# Fitting a minibinder to a phage protein

The starting design is a 68-residue minibinder that lays a short strand and two of its helices against its target, a phage protein.

Target sequence, possibly one domain of the protein: MGTLTIDGKNKILATLTPTTIVLHNVDPTADPTANKVTQPVAIYFSEPNNGLIASEDTVNITVPASATVSHYSLWDANDKCVATGALSSPQFFAEEGIYVIASVSVDLNK

Starting binder sequence: SSAAAAAGAGGPGPEEITVSLNSAKHLEKLLKNFKDYMKENPDDVPDAMKEVVKLLEVEIKALKKEEA

The binder's strand and flanking loops pair with the target's backbone between V100 and D107. Its second helix lies against target T15, L16 and the stretch from N78 to V82, while its third runs past target K11 and I12 to the target's N terminus.

Every structure and binding outcome here comes from computation, not experiment. Each variant is made from, and compared with, the best design so far, called the reference. Edited positions always belong to the binder.

## 1. Positions 19, 49 and 59

The variant with V to I at position 19, M to G at position 49 and E to Y at position 59 is predicted to bind far less tightly than the reference. In the reference, binder V19 rests on target A83 and V106, and binder E59 hydrogen-bonds to target T3 and L4. The variant cannot be placed reliably, so the cause is uncertain. Losing the glutamate may matter, as may putting a flexible glycine in the third helix.

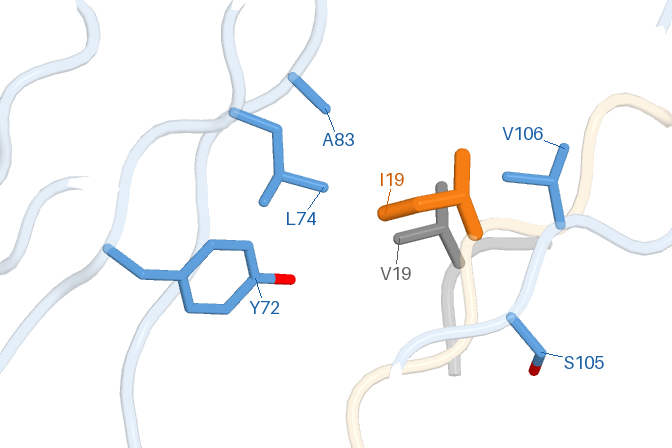
V to I at position 19 beside target Y72, L74, A83 and V106, with the old side chain gray, the new one orange and target residues blue. These views use one predicted model apiece and draw its polar contacts as dashes; the text counts only contacts that most of the models share.

## 2. Positions 16 and 62

E to H at position 16 with A to V at position 62 is favorable for predicted binding. Both original side chains only graze the target. In the binder's loop, H16 now meets target A102 and hydrogen-bonds to target S103, while the larger V62 reaches from the third helix to target G2 and T3. Either could explain the gain, and both are carried forward.

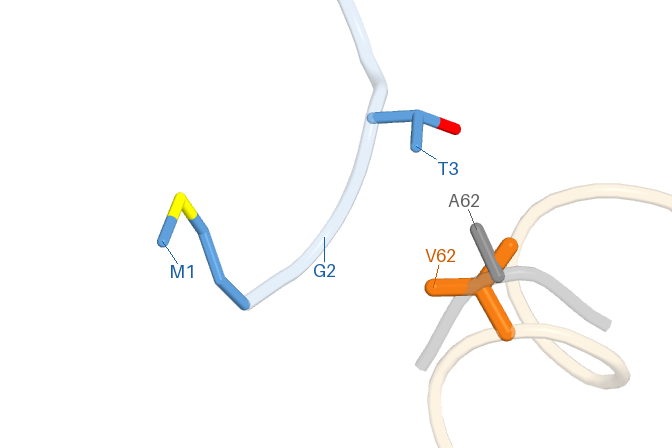
A to V at position 62 beside target M1, G2 and T3.

## 3. Positions 27 and 51

For L to Y at position 27 with E to K at position 51, the computed verdict is a greatly impaired binder. The tyrosine, on the second helix, gains contact with target L4 and a hydrogen bond to the backbone of target L108. However, binder position 51 loses its salt bridge to target K11. Placing a positive charge near that lysine is a plausible cause, though the edits are not separated.

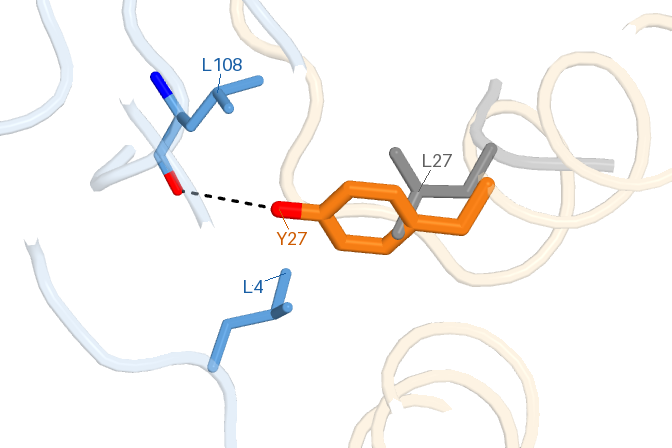
L to Y at position 27 beside target L4 and L108.

## 4. Positions 21 and 51

L to Y at position 21 with E to V at position 51 is predicted to reduce affinity sharply. In the reference, binder L21 sits just past the strand, against target V106 and L108. Tyrosine may be too bulky there, and valine cannot replace the salt bridge to target K11. No dependable model of the complex is available to check either idea.

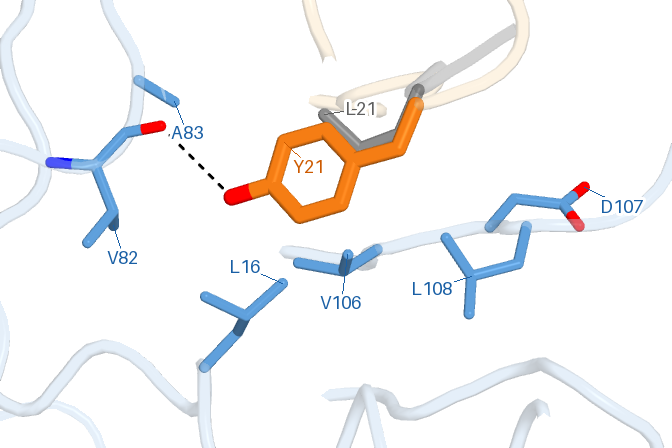
L to Y at position 21 beside target L16, V106 and L108.

## 5. Position 17

I to L at position 17 raises predicted affinity, and the edit is kept. This strand residue still touches target Y72, I101 and V104 and pairs with the backbone of target S103 and S105. Farther along, binder L21 gains a backbone hydrogen bond to target K110. Since the partners of position 17 are unchanged, leucine's different branching may simply fit this hydrophobic patch better.

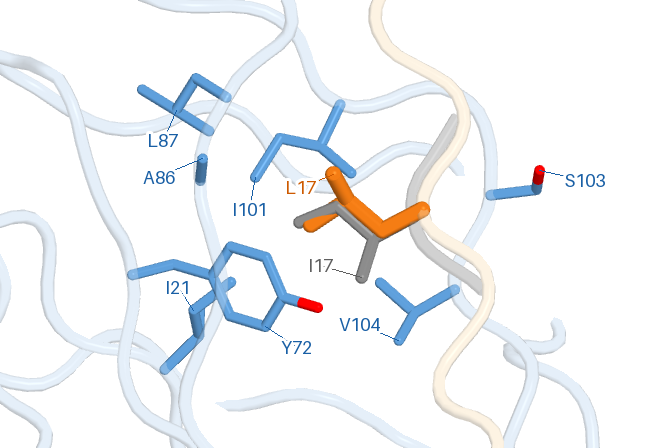
I to L at position 17 beside target Y72, I101 and V104.

## 6. Positions 34 and 48

With F to P at position 34 and A to F at position 48, modelled binding is severely impaired. No trustworthy bound arrangement emerges. Proline removes the ring that covers target T15 and L16 and probably disrupts the binder's second helix. At position 48, where alanine only brushes target T15, phenylalanine may also crowd the interface.

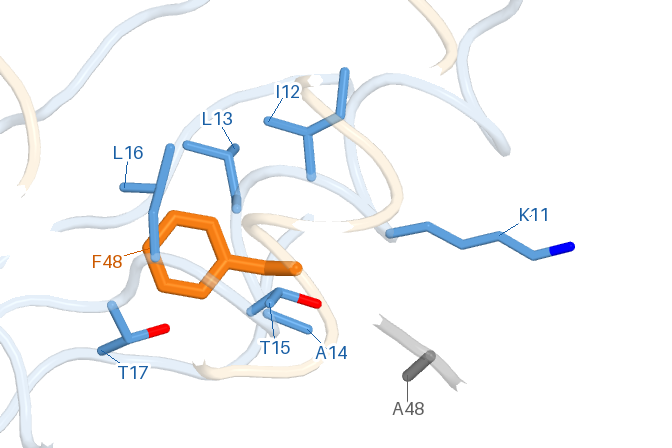
A to F at position 48 near target K11, A14 and T15, with the variant laid onto the reference's pose.

## 7. Positions 8 and 62

The variant with G to H at position 8 and V to N at position 62 is expected to bind less tightly than the reference. Position 8, in the first helix, makes no lasting target contact in either form. Binder N62 hydrogen-bonds to target T3 but gives up valine's close fit against target G2 and T3, suggesting that nonpolar contact is worth more here.

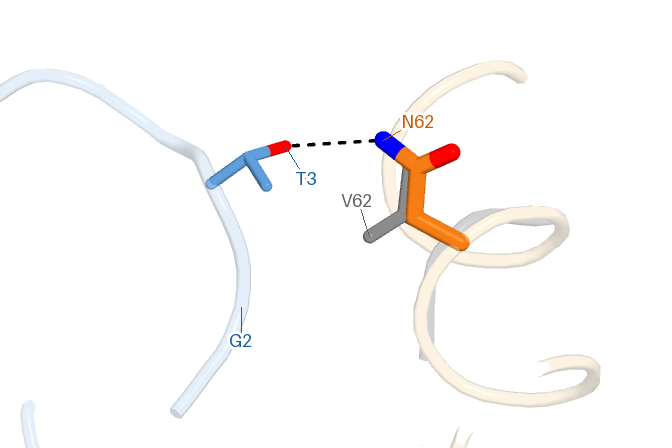
V to N at position 62 beside target G2 and T3.

## 8. Positions 37, 59 and 66

Together, Y to F at position 37, E to A at position 59 and E to P at position 66 are strongly unfavorable for predicted binding. Binder F37 still meets target N78. The glutamates, however, take with them the hydrogen bonds to the target's backbone from M1 to L4. Carboxylates suit the exposed NH groups of a chain's beginning, so their loss probably matters, and proline may also distort the end of the helix.

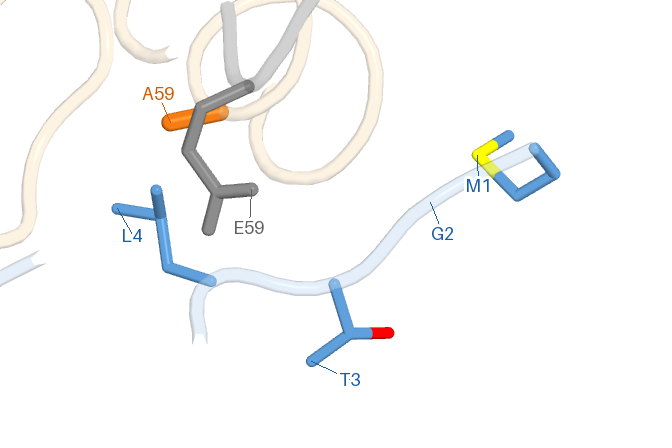
E to A at position 59 beside target G2, T3 and L4.

## 9. Positions 9 and 59

A to L at position 9 with E to R at position 59 yields a much poorer binder by prediction. Binder L9 gains contact with target V100. Binder R59 still touches target L4 but loses the hydrogen bonds to target T3 and L4, probably because arginine's side chain is a donor where the site calls for an acceptor.

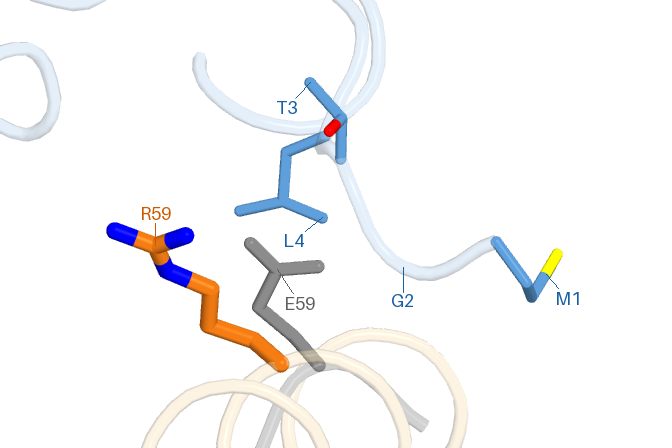
E to R at position 59 beside target G2, T3 and L4.

## 10. Position 22

N to I at position 22 is predicted to reduce affinity. This loop residue stays against target L108, N109 and K110, but isoleucine cannot reproduce asparagine's hydrogen bond to the backbone of target N109. Binder L21 also loses its backbone bond to target K110. The amide appears to help secure the target's C-terminal tail.

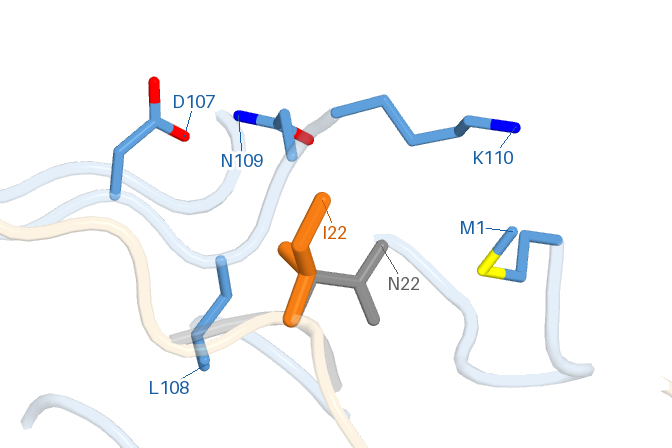
N to I at position 22 beside target L108, N109 and K110.

## 11. Positions 29 and 40

K to V at position 29 with E to D at position 40 lowers computed affinity. Both lie on the second helix, where position 29 only skims the target before and after. Aspartate keeps the charge at position 40 but loses the salt bridge to target K80, plausibly because it is one methylene shorter. Contacts with the target's tail also shift.

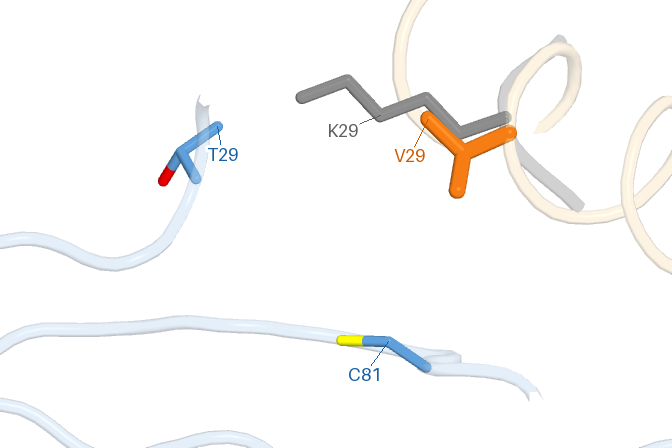
K to V at position 29 near target T29 and C81.

## 12. Positions 37 and 59

Under Y to L at position 37 and E to D at position 59, predicted binding is greatly impaired. Binder L37 retains target N78 and adds target K80. Binder D59 touches target L4 but makes none of glutamate's hydrogen bonds. Although the edit is not isolated, this suggests that position 59 needs reach as well as charge.

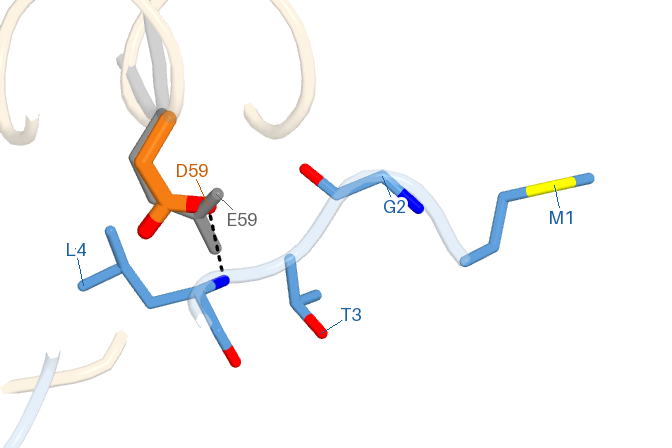
E to D at position 59 beside target G2, T3 and L4.

## 13. Positions 15 and 37

The variant with E to P at position 15 and Y to F at position 37 is predicted to bind about as tightly as the reference, which stays in place. Proline gives up the hydrogen bonds to target S88, Y99 and V100 but keeps backbone pairing with target A102. Binder F37 still meets target N78. A stiffer loop, or new contacts such as binder V19 with target L74, may offset the losses.

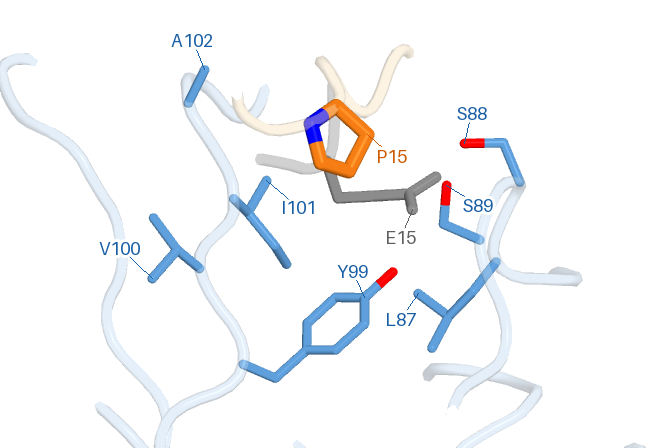
E to P at position 15 near target S88, Y99 and A102.

## 14. Positions 21 and 40

L to F at position 21 with E to D at position 40 is highly unfavorable for modelled binding. The ring adds contact with target A83, but position 21 loses its backbone bond to target K110, and binder N22 parts from target L108 and N109. The salt bridge to target K80 disappears again. The larger side chain may unsettle the tail, compounding that loss.

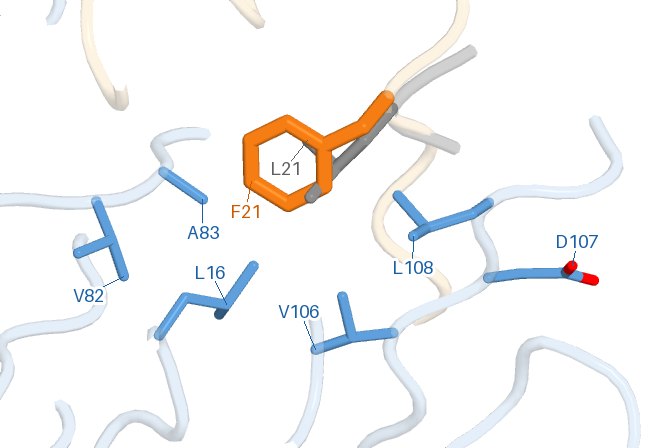
L to F at position 21 beside target A83, V106 and L108.

## 15. Positions 22 and 58

For N to I at position 22 with V to S at position 58, the prediction is a much weaker binder. The hydrogen bonds to the target's tail vanish as in variant 10. Position 58 loses its faint contact with target T3, and binder V62 and E66 both let go of target G2. The drop exceeds that of variant 10, suggesting that V58 helps seat the third helix.

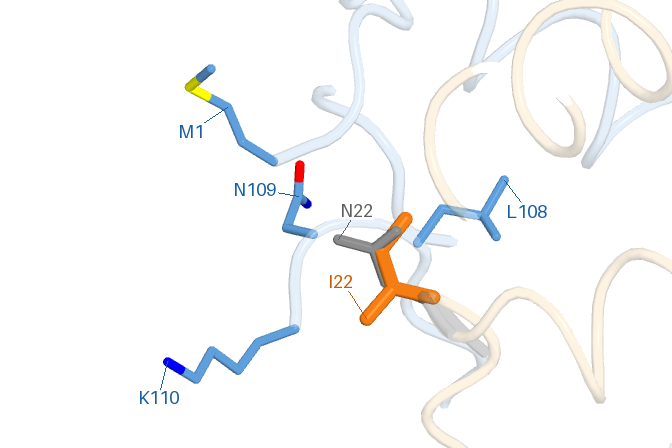
N to I at position 22 near target M1, L108, N109 and K110.

## 16. Positions 48 and 60

A to I at position 48 with I to V at position 60 is predicted to enhance affinity, and both edits enter the reference. Binder I48 reaches target K11, whose long aliphatic stem can support a hydrophobic neighbor. Position 60 has no persistent target contact either way. The new contact is a likely contributor, but an indirect effect of V60 remains possible.

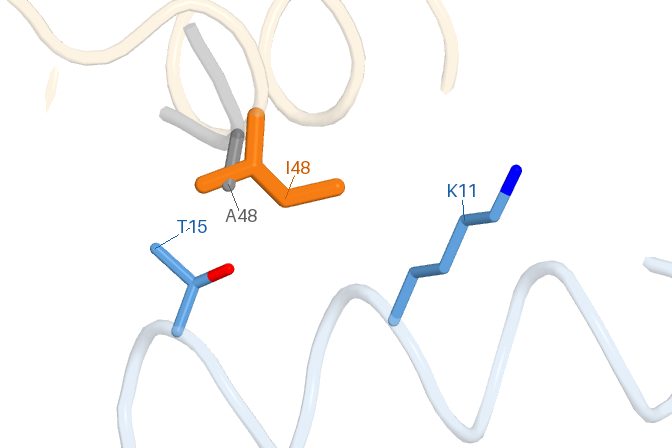
A to I at position 48 beside target K11 and T15.

## 17. Positions 15, 37 and 52

Combining E to P at position 15, Y to F at position 37 and V to S at position 52 raises predicted affinity, and all three are kept. Binder V52 simply leans on target K11 and I12. Serine stays against target I12 and hydrogen-bonds to target T15 and the backbone of target K11, while the backbone of binder I48 also bonds to target T15. Because the other two edits are jointly neutral in variant 13, serine is the probable source of the gain, though that comparison uses an earlier reference.

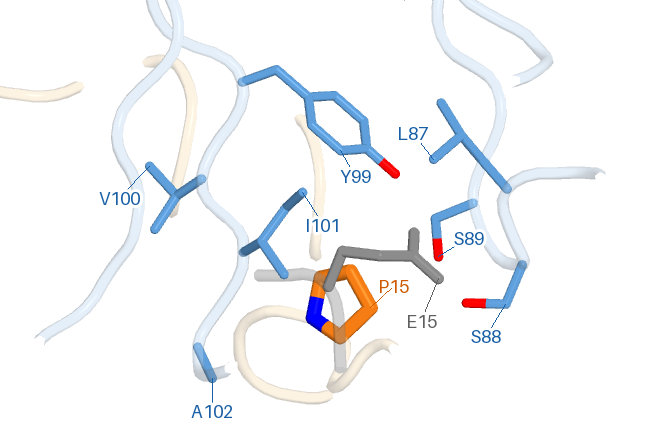
E to P at position 15 near target S88, Y99, V100 and A102.

## 18. Position 17

With L to K at position 17, predicted binding is severely impaired. The backbone pairing survives, but lysine leaves target Y72, I101 and V104 for target L87 and S88. Binder P14 and V19 lose contacts too. The charged side chain apparently avoids the hydrophobic patch that leucine fills.

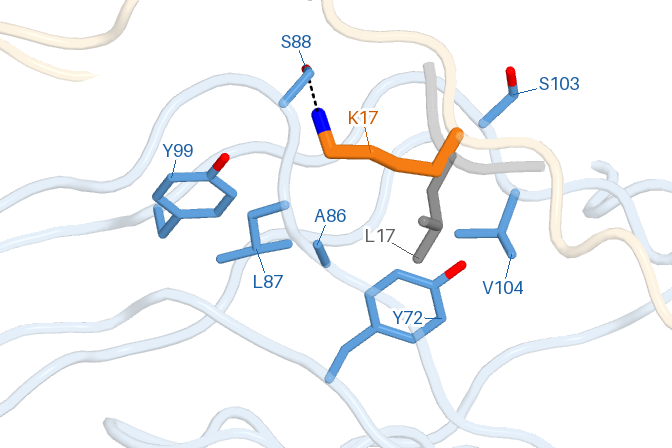
L to K at position 17 near target Y72, L87, S88 and V104.

## The final design

Variant 17 is the best overall and is predicted to bind far better than the starting design. It carries the new residues P15, H16, L17, F37, I48, S52, V60 and V62, and its interface is modelled with confidence.

Final binder sequence: SSAAAAAGAGGPGPPHLTVSLNSAKHLEKLLKNFKDFMKENPDDVPDIMKESVKLLEVEVKVLKKEEA

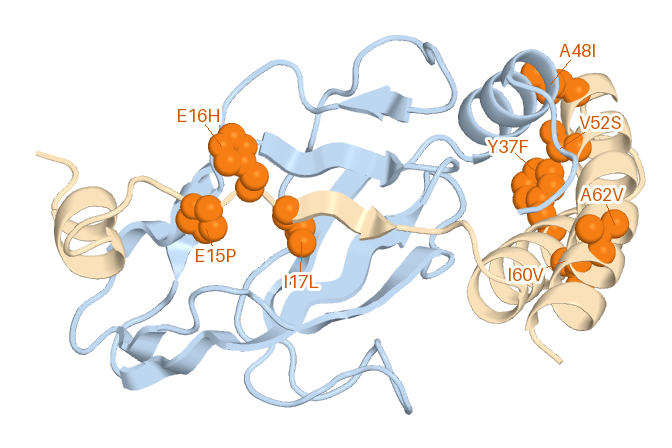
The whole final complex, with the target pale blue, the binder pale orange and side chains that differ from the start as orange spheres.

## What this target wants from a binder

The predictions favor a strand paired with the target's backbone and lined with aliphatic side chains. Leucine at binder position 17 outperforms isoleucine and, by a wide margin, lysine. Binder V19 and L21 continue this surface, and the amide of binder N22 holds the target's tail.

On the helices, they favor glutamates: binder E40 and E51 opposite target K80 and K11, and binder E59 and E66 at the target's N terminus. Binder F34, I48 and V62 supply nonpolar contact, while the small hydroxyl side chain of binder S52 suits target T15. Most of these preferences are inferred from combined edits.

The predictions argue against a lysine at position 17 or loss of the amide at 22. With less certainty, they also disfavor aromatic bulk at 21, proline within the contacting helices, polar replacements at 58 and 62, and shortening, removing or reversing the charge of those helical glutamates.